# Designing a minibinder for a DUF3108 domain-containing protein

The target is a DUF3108 domain-containing protein from Pseudomonadota.

Target sequence: MNAHLPSQGRQKESGRRPFLLGALMLACAPIAARADADLAPGGMTFRDFAIADNGSSFNRIDPMIGSGAQPTQSRILTIDNAGGFARIRFDSIRTEVAMPLGWQAQEDWERGVGFSADKRYRMLVWRVDFAFEGVSDAEHYAATKAGTIQARKRGSRAEARKLADGSFLIVYQSVPGEGEVRAVFDLVVPRPGKPKEGVLMTLGVPMTDIERGLKLMALLKQKLRVEW

Starting binder: EDPVLPFLPERLQRRLERFYRRFLRRFGGPRNERIAFRFLNRLEHDIVFQGDWRDFVERFLNRNYRDDRRVREFFEQLREILREFYPD

Backbone model:
Amino acid sequence: MNAHLPSQGRQKESGRRPFLLGALMLACAPIAARADADLAPGGMTFRDFAIADNGSSFNRIDPMIGSGAQPTQSRILTIDNAGGFARIRFDSIRTEVAMPLGWQAQEDWERGVGFSADKRYRMLVWRVDFAFEGVSDAEHYAATKAGTIQARKRGSRAEARKLADGSFLIVYQSVPGEGEVRAVFDLVVPRPGKPKEGVLMTLGVPMTDIERGLKLMALLKQKLRVEW
Amino acid sequence: EDPVLPFLPERLQRRLERFYRRFLRRFGGPRNERIAFRFLNRLEHDIVFQGDWRDFVERFLNRNYRDDRRVREFFEQLREILREFYPD
């Protein structure tokens, strides 16, 4: 995880002309907010992401069960068949997510993991200490990630934007992958009152599915619940 | 507990797991175990979702082991593994 962004959002913003864009900005410019750029599912539901196995309907959420001597870290809290998802709690990070039916879940000390049966849709959710990432906060993280990818000029692109609720979305395009080019979405959720802490939810999909992936990220964000 | 690295190639997973166990055998202790565990999870994220491991590894070492020549030398094993799989 690469995050390196100093906060410069208050540095002489009066120099901004309406028509001048900071495309040539050297580093840690504040991320422009889009007032109407909320993440929206566009009529899709979790049902649209259920993956049937071999042409039959197959819905499986199997949290990893320990050896029987230790508490289970992951749990299925509810299954909403009408909505097409299961609500999963990752106890290690005190975080709940929804996953389309038929996906699998795993957990370790630091994160929850979810993926479609064919693993082409992949999700991670974890607690983030921005100081460990070398940055000061969620905005710094998002700008640093986008800036680093753009500076490398290796075919991948990244764009960060601030959402209406103060979280940040980073969209990565043309990310190299095993056998296919992928799109990636990072949702960076700062902890209320503690800007050096947060949650990162990452979704990866095939590049050809980027529009569906964005809508799935919207659905996932709507159901994300963090117990700070 | 070993990290869960489900999105890396299986051969790389095994190499990283062996590296992790060697690191803990050499430099063990609860602090180092937690740091190394977190490191591997972040590393998977950068490799699989963002394609950038070199800068992250260097920043991680500078933040957690800046003046620890023994750890930094030990991590050359990790860099060799990663260069084999992701030479750029």

All structures and binding changes described here are computed predictions, not laboratory measurements.

## The rim and the center

What happens with arginine in place of the binder's Asp52 and glycine in place of its Arg59? Asp52 forms a salt bridge with the target's Arg152, and Arg59 rests against the target's Asn2.

Result: The pair is predicted to be damaging, and the variant cannot be placed reliably on the target. Arginine may repel Arg152, and glycine may loosen helix 3. The starting design remains the template, the best design so far and the basis for the next variant.

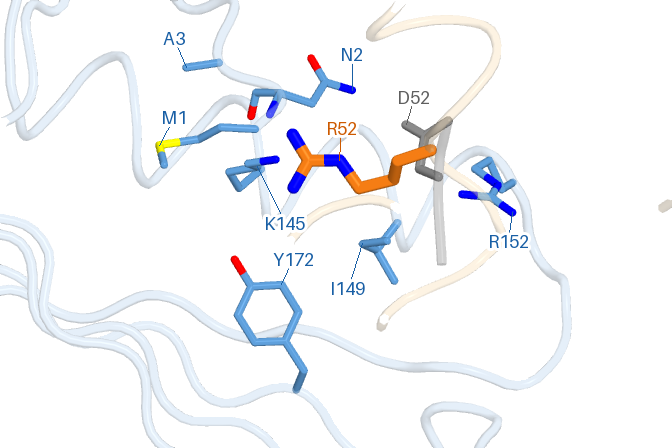
Arginine in place of Asp52, overlaid on the earlier pose near target Lys145, Ile149 and Arg152, with the old side chain gray, the new one orange and target residues blue. Only one of the repeated predictions is pictured each time, with dashes for its possible hydrogen bonds; only those that persist from model to model count as bonds in the text.

How about methionine in place of Glu1 and tyrosine in place of His45? Glu1 has no lasting contact, while His45, in helix 2, touches the target's Leu124, Trp126 and Thr202 and hydrogen-bonds to that threonine.

Result: Predicted affinity increases, and this variant becomes the template. Met1 reaches the target's Met64, Asp108 and Trp109. Tyr45 keeps histidine's neighbors but hydrogen-bonds to the target's Asp186 instead. Better nonpolar coverage at either site could be responsible.

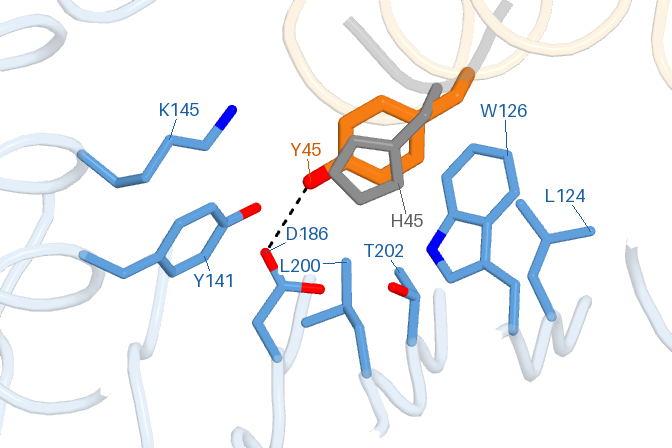
Tyrosine in place of His45, with target Leu124, Trp126, Asp186 and Thr202.

What does lysine do in place of Glu17, a helix 1 residue with no regular target contact?

Result: The mutation is predicted to be tolerated, without a gain, so it is not kept. The pose shifts and the binder's N-terminus loses some contacts, but Lys17 also stays clear of the target, which probably explains why its charge matters little.

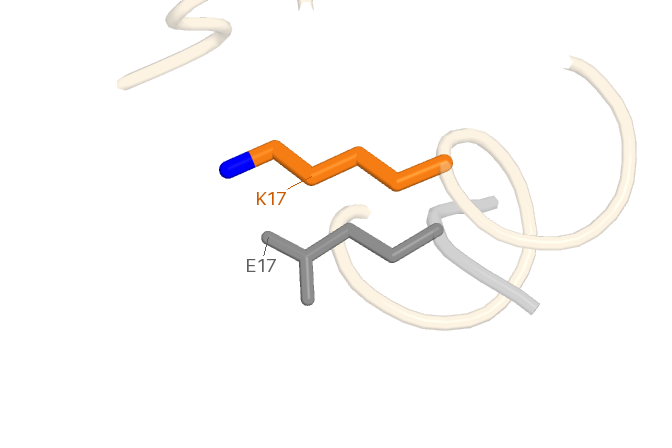
Lysine in place of Glu17, with no target residue near enough to draw.

## Helix 3 and the flanking contacts

What about phenylalanine in place of Asn64, a helix 3 residue that does not consistently reach the target?

Result: This mutation is predicted to boost binding and joins the template. Phe64 meets the target's Phe132, and pairing these nonpolar rings likely shields both from water.

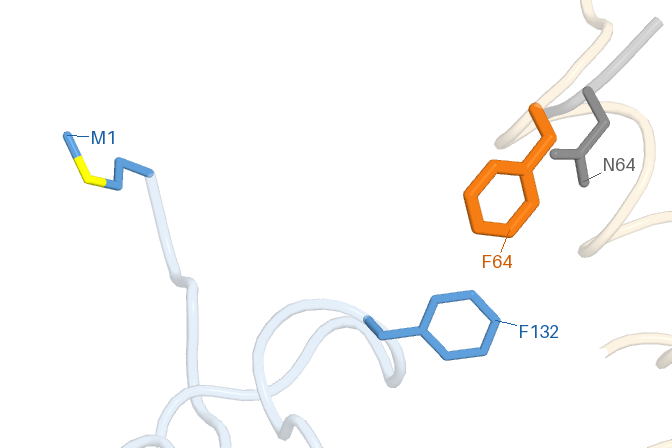
Phenylalanine in place of Asn64, with the target's Met1 and Phe132.

How does the binder fare with tyrosine in place of Phe37 and valine in place of Gln50? Phe37 lies against the target's Asp108 and Trp109, and Gln50 against its Tyr172.

Result: The calculation strongly disfavors the pair, and the template stands. Both residues keep their neighbors, and Tyr37 even adds hydrogen bonds to Asp108 and the Trp109 backbone. The contacts do not explain the decline.

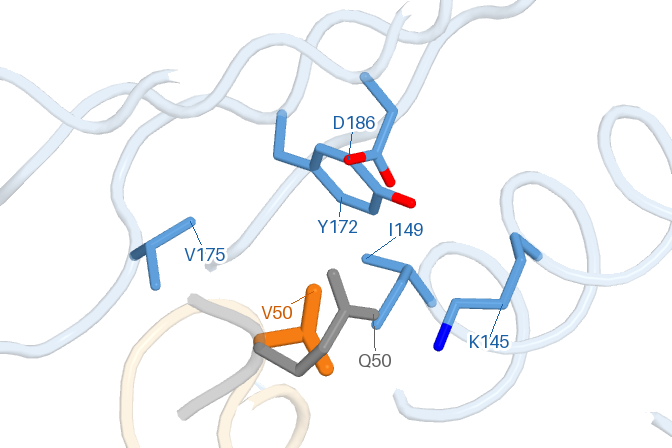
Valine in place of Gln50, with target Lys145, Ile149 and Tyr172.

Does it matter if asparagine stands in place of Pro9, a loop residue that only grazes the target's Glu178?

Result: Predicted affinity is essentially unchanged, and Pro9 stays. Asn9 finds no stable partner, suggesting that the original contact contributes little.

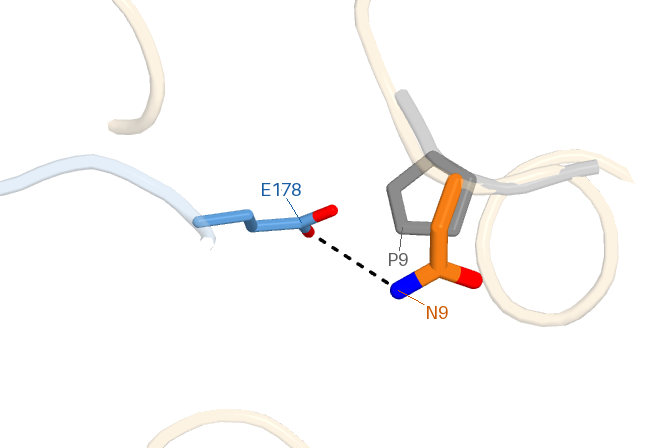
Asparagine in place of Pro9, near target Glu178.

## Along helix 2

What follows from methionine in place of Asn41 and lysine in place of Arg42? Asn41 hydrogen-bonds to the target's Asp108 and Arg111. Arg42 leans on the target's Trp126 and pairs with Glu133, close to the like-charged Lys145.

Result: Predicted affinity decreases sharply, so neither is kept. Met41 touches the target's Glu110, Arg111 and Trp126 without the hydrogen bonds, and Lys42 retains only the salt bridge. The pose shifts, pulling the binder's Phe7 off the target's Val113 and Phe115. The original polar pair probably helps position the helix.

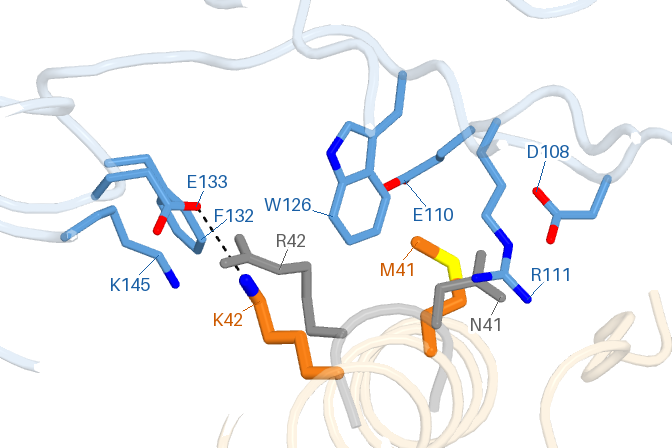
Methionine in place of Asn41 and lysine in place of Arg42, with target Asp108, Arg111, Trp126 and Glu133.

What if the only mutation is histidine in place of Phe37, the ring beside the target's Asp108 and Trp109?

Result: It is expected to hurt, and Phe37 stays. His37 touches the same residues, but the pose moves and the binder's Arg34 loses a salt bridge to the target's Glu110. A smaller, more polar ring may sit less well against tryptophan.

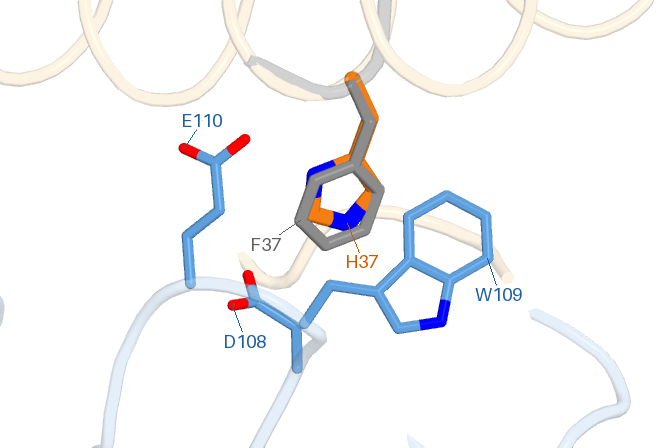
Histidine in place of Phe37, with the old binder overlaid on the new pose beside target Asp108, Trp109 and Glu110.

How about lysine in place of Phe49 and glutamate in place of Asp55? Phe49 sits among the target's Arg122, Leu124, Val184, Thr202 and Gly204, while Asp55 forms a salt bridge with the target's Arg152.

Result: The pair is predicted to be highly damaging and is dropped. In a shifted pose, Lys49 still touches Val184 but turns toward the target's Tyr172 and Asp186, pairing with the latter. Glu55 loses Arg152. The new salt bridge probably cannot repay the loss of both the old one and the ring's packing.

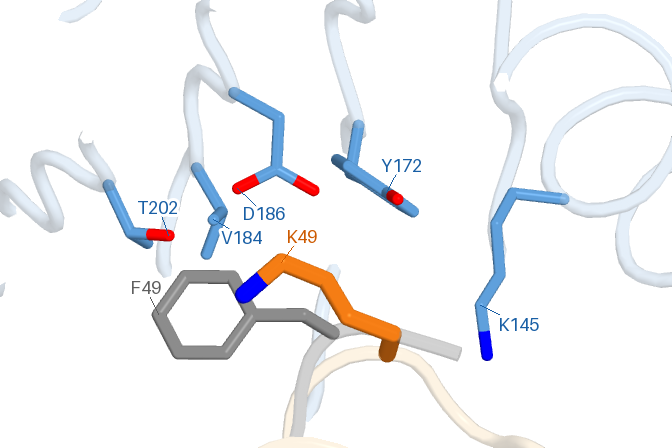
Lysine in place of Phe49, with the old binder overlaid on the new pose near target Tyr172, Val184 and Asp186.

What do isoleucine in place of Glu33 and aspartate in place of Glu44 do? Glu33 touches the target's Trp109, and Glu44 pairs with its Arg111.

Result: They are predicted to diminish binding greatly, and the template is retained. Ile33 makes no lasting contact. Asp44 keeps the salt bridge, but the pose shifts, perhaps because a shorter side chain must draw the helix closer to reach its partner.

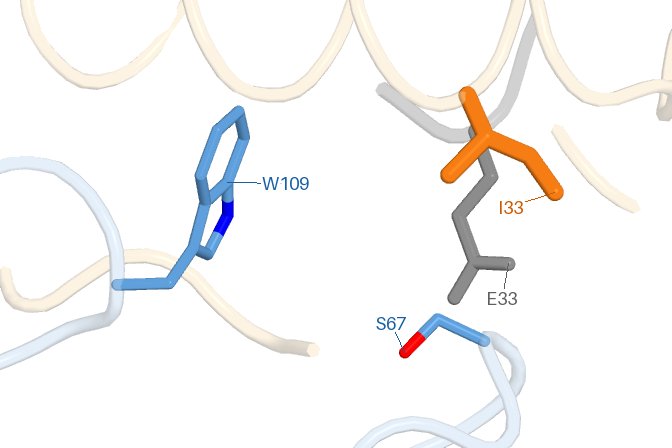
Isoleucine in place of Glu33, near target Ser67 and Trp109.

## The N-terminal loop and the center

What happens with serine in place of Asp2 and leucine in place of Val4? Asp2 has no regular partner. Val4 touches the target's Gln106 and Asp108, and its backbone hydrogen-bonds to the target's Arg111.

Result: The calculation favors this variant, which becomes the template. Ser2 remains free, while Leu4 gives up the backbone bond and adds contact with the target's Glu107. Leucine's longer reach may help, as may removing a negative charge near an acidic stretch of the target.

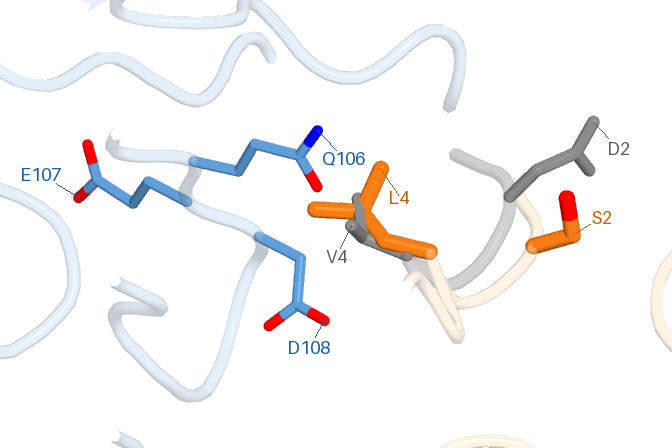
Leucine in place of Val4 and serine in place of Asp2, with target Gln106, Glu107 and Asp108.

What about methionine in place of Pro6 and glutamate in place of Gln50? The Pro6 backbone hydrogen-bonds to the target's Lys119, and Gln50 rests on the target's Tyr172.

Result: Predicted affinity decreases steeply, and both are discarded. Met6 trades the backbone bond for the target's Gln106, Val113 and Phe115, while Glu50 gains salt bridges to the target's Lys145 and Arg152. These gains leave the outcome unexplained, though losing proline could make the loop floppier.

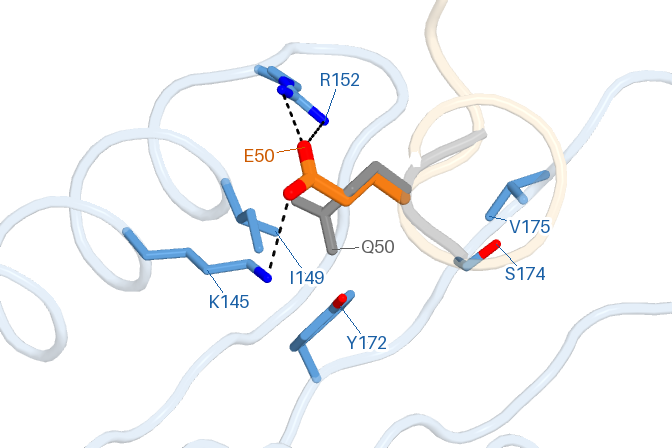
Glutamate in place of Gln50, with target Lys145, Arg152 and Tyr172.

How does histidine fare in place of both Met1 and Tyr45? The binder's Met1 touches the target's Asp108 and Trp109. Tyr45 lies over the target's Leu124, Trp126 and Thr202 and hydrogen-bonds to Asp186.

Result: This is expected to hurt considerably, so the template holds. His1 finds no partner, and His45 bonds to Thr202 again instead of Asp186. That reinforces the case for Met1 and Tyr45 together, without revealing which matters more.

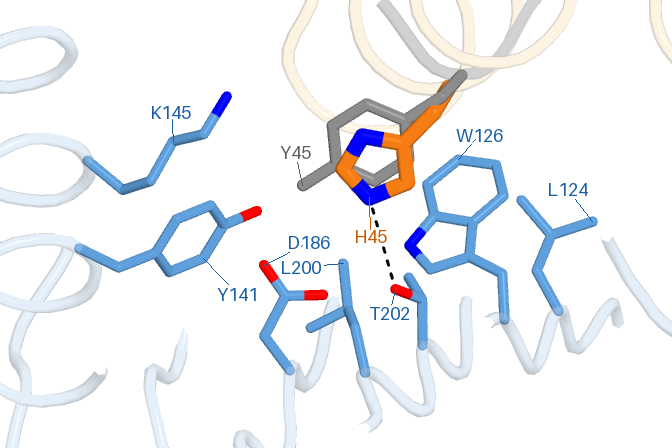
Histidine in place of Tyr45, with target Leu124, Trp126, Asp186 and Thr202.

## Contacts on and around the target's strands

What comes of leucine in place of Arg38 and methionine in place of Phe49? Arg38 touches the target's Phe132 and forms a salt bridge with Glu110. Phe49 covers the patch around the target's Leu124 and Val184.

Result: The variant is strongly disfavored by the calculation and set aside. Both residues keep their neighbors, but Leu38 cannot form the salt bridge, and the binder's Asn41 loses its hydrogen bond to the target's Arg111. Flexible methionine may also fill the patch less well than a flat ring.

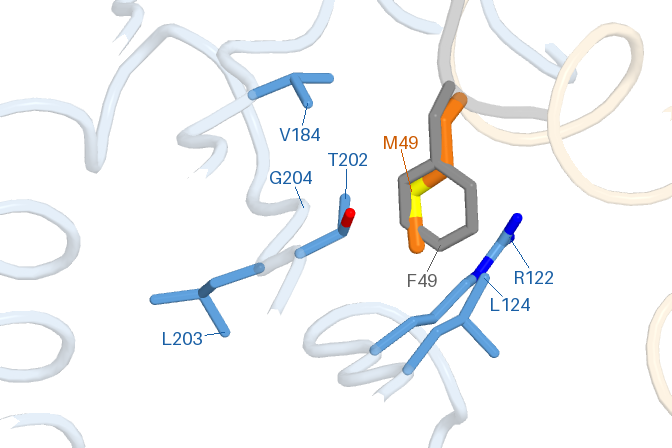
Methionine in place of Phe49, with target Arg122, Leu124, Val184 and Thr202.

What if isoleucine goes in place of both Tyr45 and Gly51? Tyr45 spans the target's Leu124, Trp126, Thr202 and Asp186, while Gly51, in a loop, only brushes the target's Val175 and Pro176.

Result: A large loss of binding is predicted, leaving the template unchanged. Ile45 keeps only Trp126, and Ile51 meets the target's Lys145, Thr148 and Ile149 in a shifted pose. Isoleucine lacks tyrosine's reach and hydroxyl, and it may strain a turn suited to glycine.

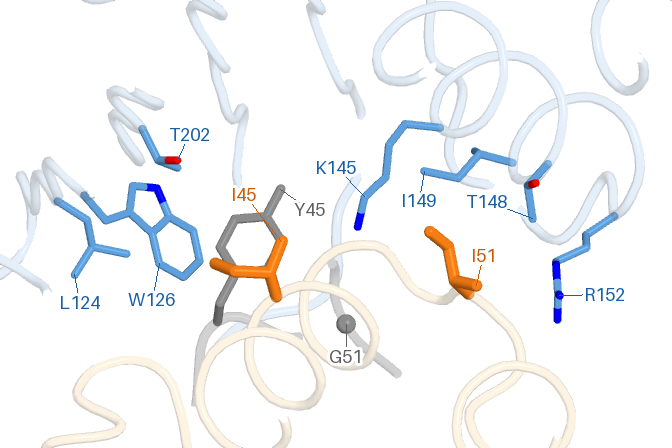
Isoleucine in place of Tyr45 and Gly51, with target Leu124, Trp126, Lys145 and Ile149.

How about tyrosine in place of Phe49 and leucine in place of Phe64? The first ring lies between the target's Arg122 and Val184, and the second against its Phe132.

Result: The pair is predicted to diminish binding and is not adopted. Tyr49 keeps most of its neighbors but loses Arg122, and Leu64 no longer reaches Phe132. Losing that ring pairing is a plausible cause, although the added hydroxyl may contribute.

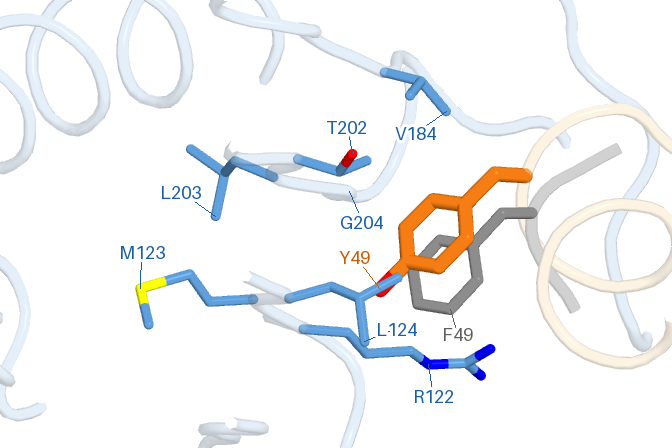
Tyrosine in place of Phe49, with target Arg122, Leu124, Val184 and Thr202.

What do glutamate in place of Phe49 and lysine in place of Arg63 bring? Phe49 occupies the patch around the target's Leu124, while Arg63 touches the target's Phe132 and hydrogen-bonds to its backbone.

Result: They are predicted to be very damaging, and neither is kept. Lys63 preserves arginine's contacts. Glu49 pairs with the target's Arg122 and Arg182 but abandons Leu124, Thr202 and Gly204. As with lysine there, charge seems a poor substitute for nonpolar coverage.

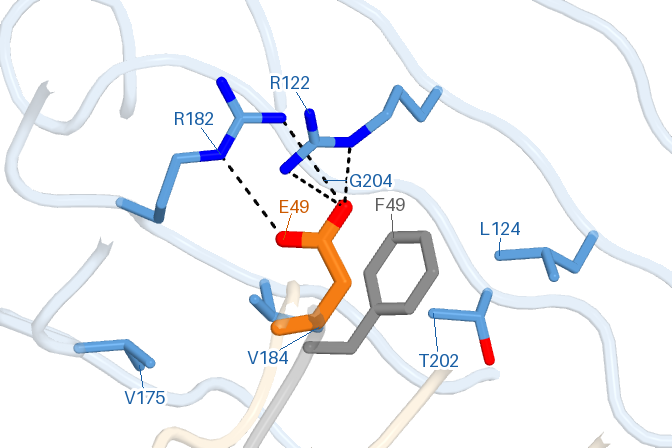
Glutamate in place of Phe49, with target Arg122, Leu124, Arg182 and Val184.

What happens with tyrosine in place of Phe7 and lysine in place of Glu44? Phe7 nestles against the target's Val113, Phe115 and Arg122, and Glu44 pairs with the target's Arg111.

Result: Predicted affinity decreases drastically, no dependable binding arrangement emerges, and the template stays. Lys44 would likely repel Arg111, and a hydroxyl at position 7 may suit its nonpolar surroundings poorly.

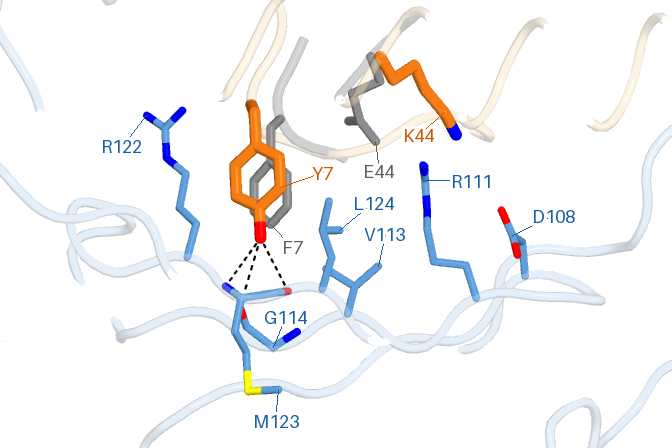
Tyrosine in place of Phe7 and lysine in place of Glu44, with target Arg111, Val113 and Arg122.

## What the target asks of a binder

The best design carries Met1, Ser2, Leu4, Tyr45 and Phe64. The calculation favors it by a wide margin over the start and models its interface with confidence.

Final binder: MSPLLPFLPERLQRRLERFYRRFLRRFGGPRNERIAFRFLNRLEYDIVFQGDWRDFVERFLNRFYRDDRRVREFFEQLREILREFYPD

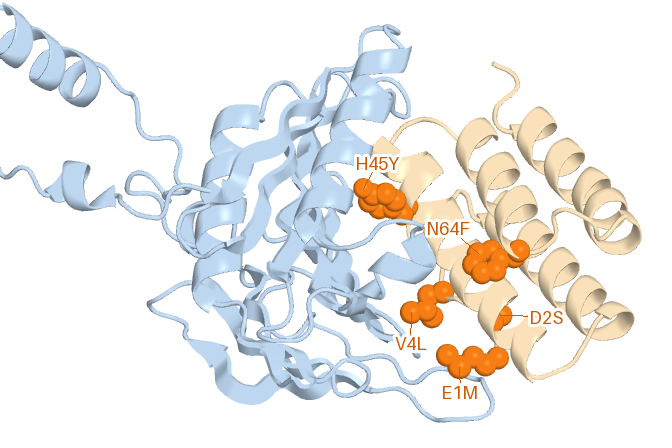
The final complex, with the target pale blue, the binder pale orange and side chains that differ from the start shown as orange spheres.

The predictions favor aromatic side chains across the target's strands: Phe7 against Val113 and Phe115, Phe49 over Leu124 and Val184, and Tyr45 over Trp126 with its hydroxyl reaching Asp186. At the edges, they favor Phe37 beside the target's Trp109, Phe64 against its Phe132, and nonpolar Met1 and Leu4 along its Gln106 to Trp109 stretch. Only positions 37 and 64 among these were tested alone, so the other preferences are less certain.

The favored polar contacts complement the target's charges. The binder's Arg38 and Arg42 meet the target's Glu110 and Glu133, its Glu44 and Asp55 meet Arg111 and Arg152, and its Asn41 hydrogen-bonds to Asp108 and Arg111.

The predictions argue against charge at binder position 49, smaller side chains at 37, 45 and 64, and positive residues facing the target's Arg111 or Arg152. Extra hydrogen bonds and salt bridges are no guarantee either, since several variants gain them and still lose predicted affinity.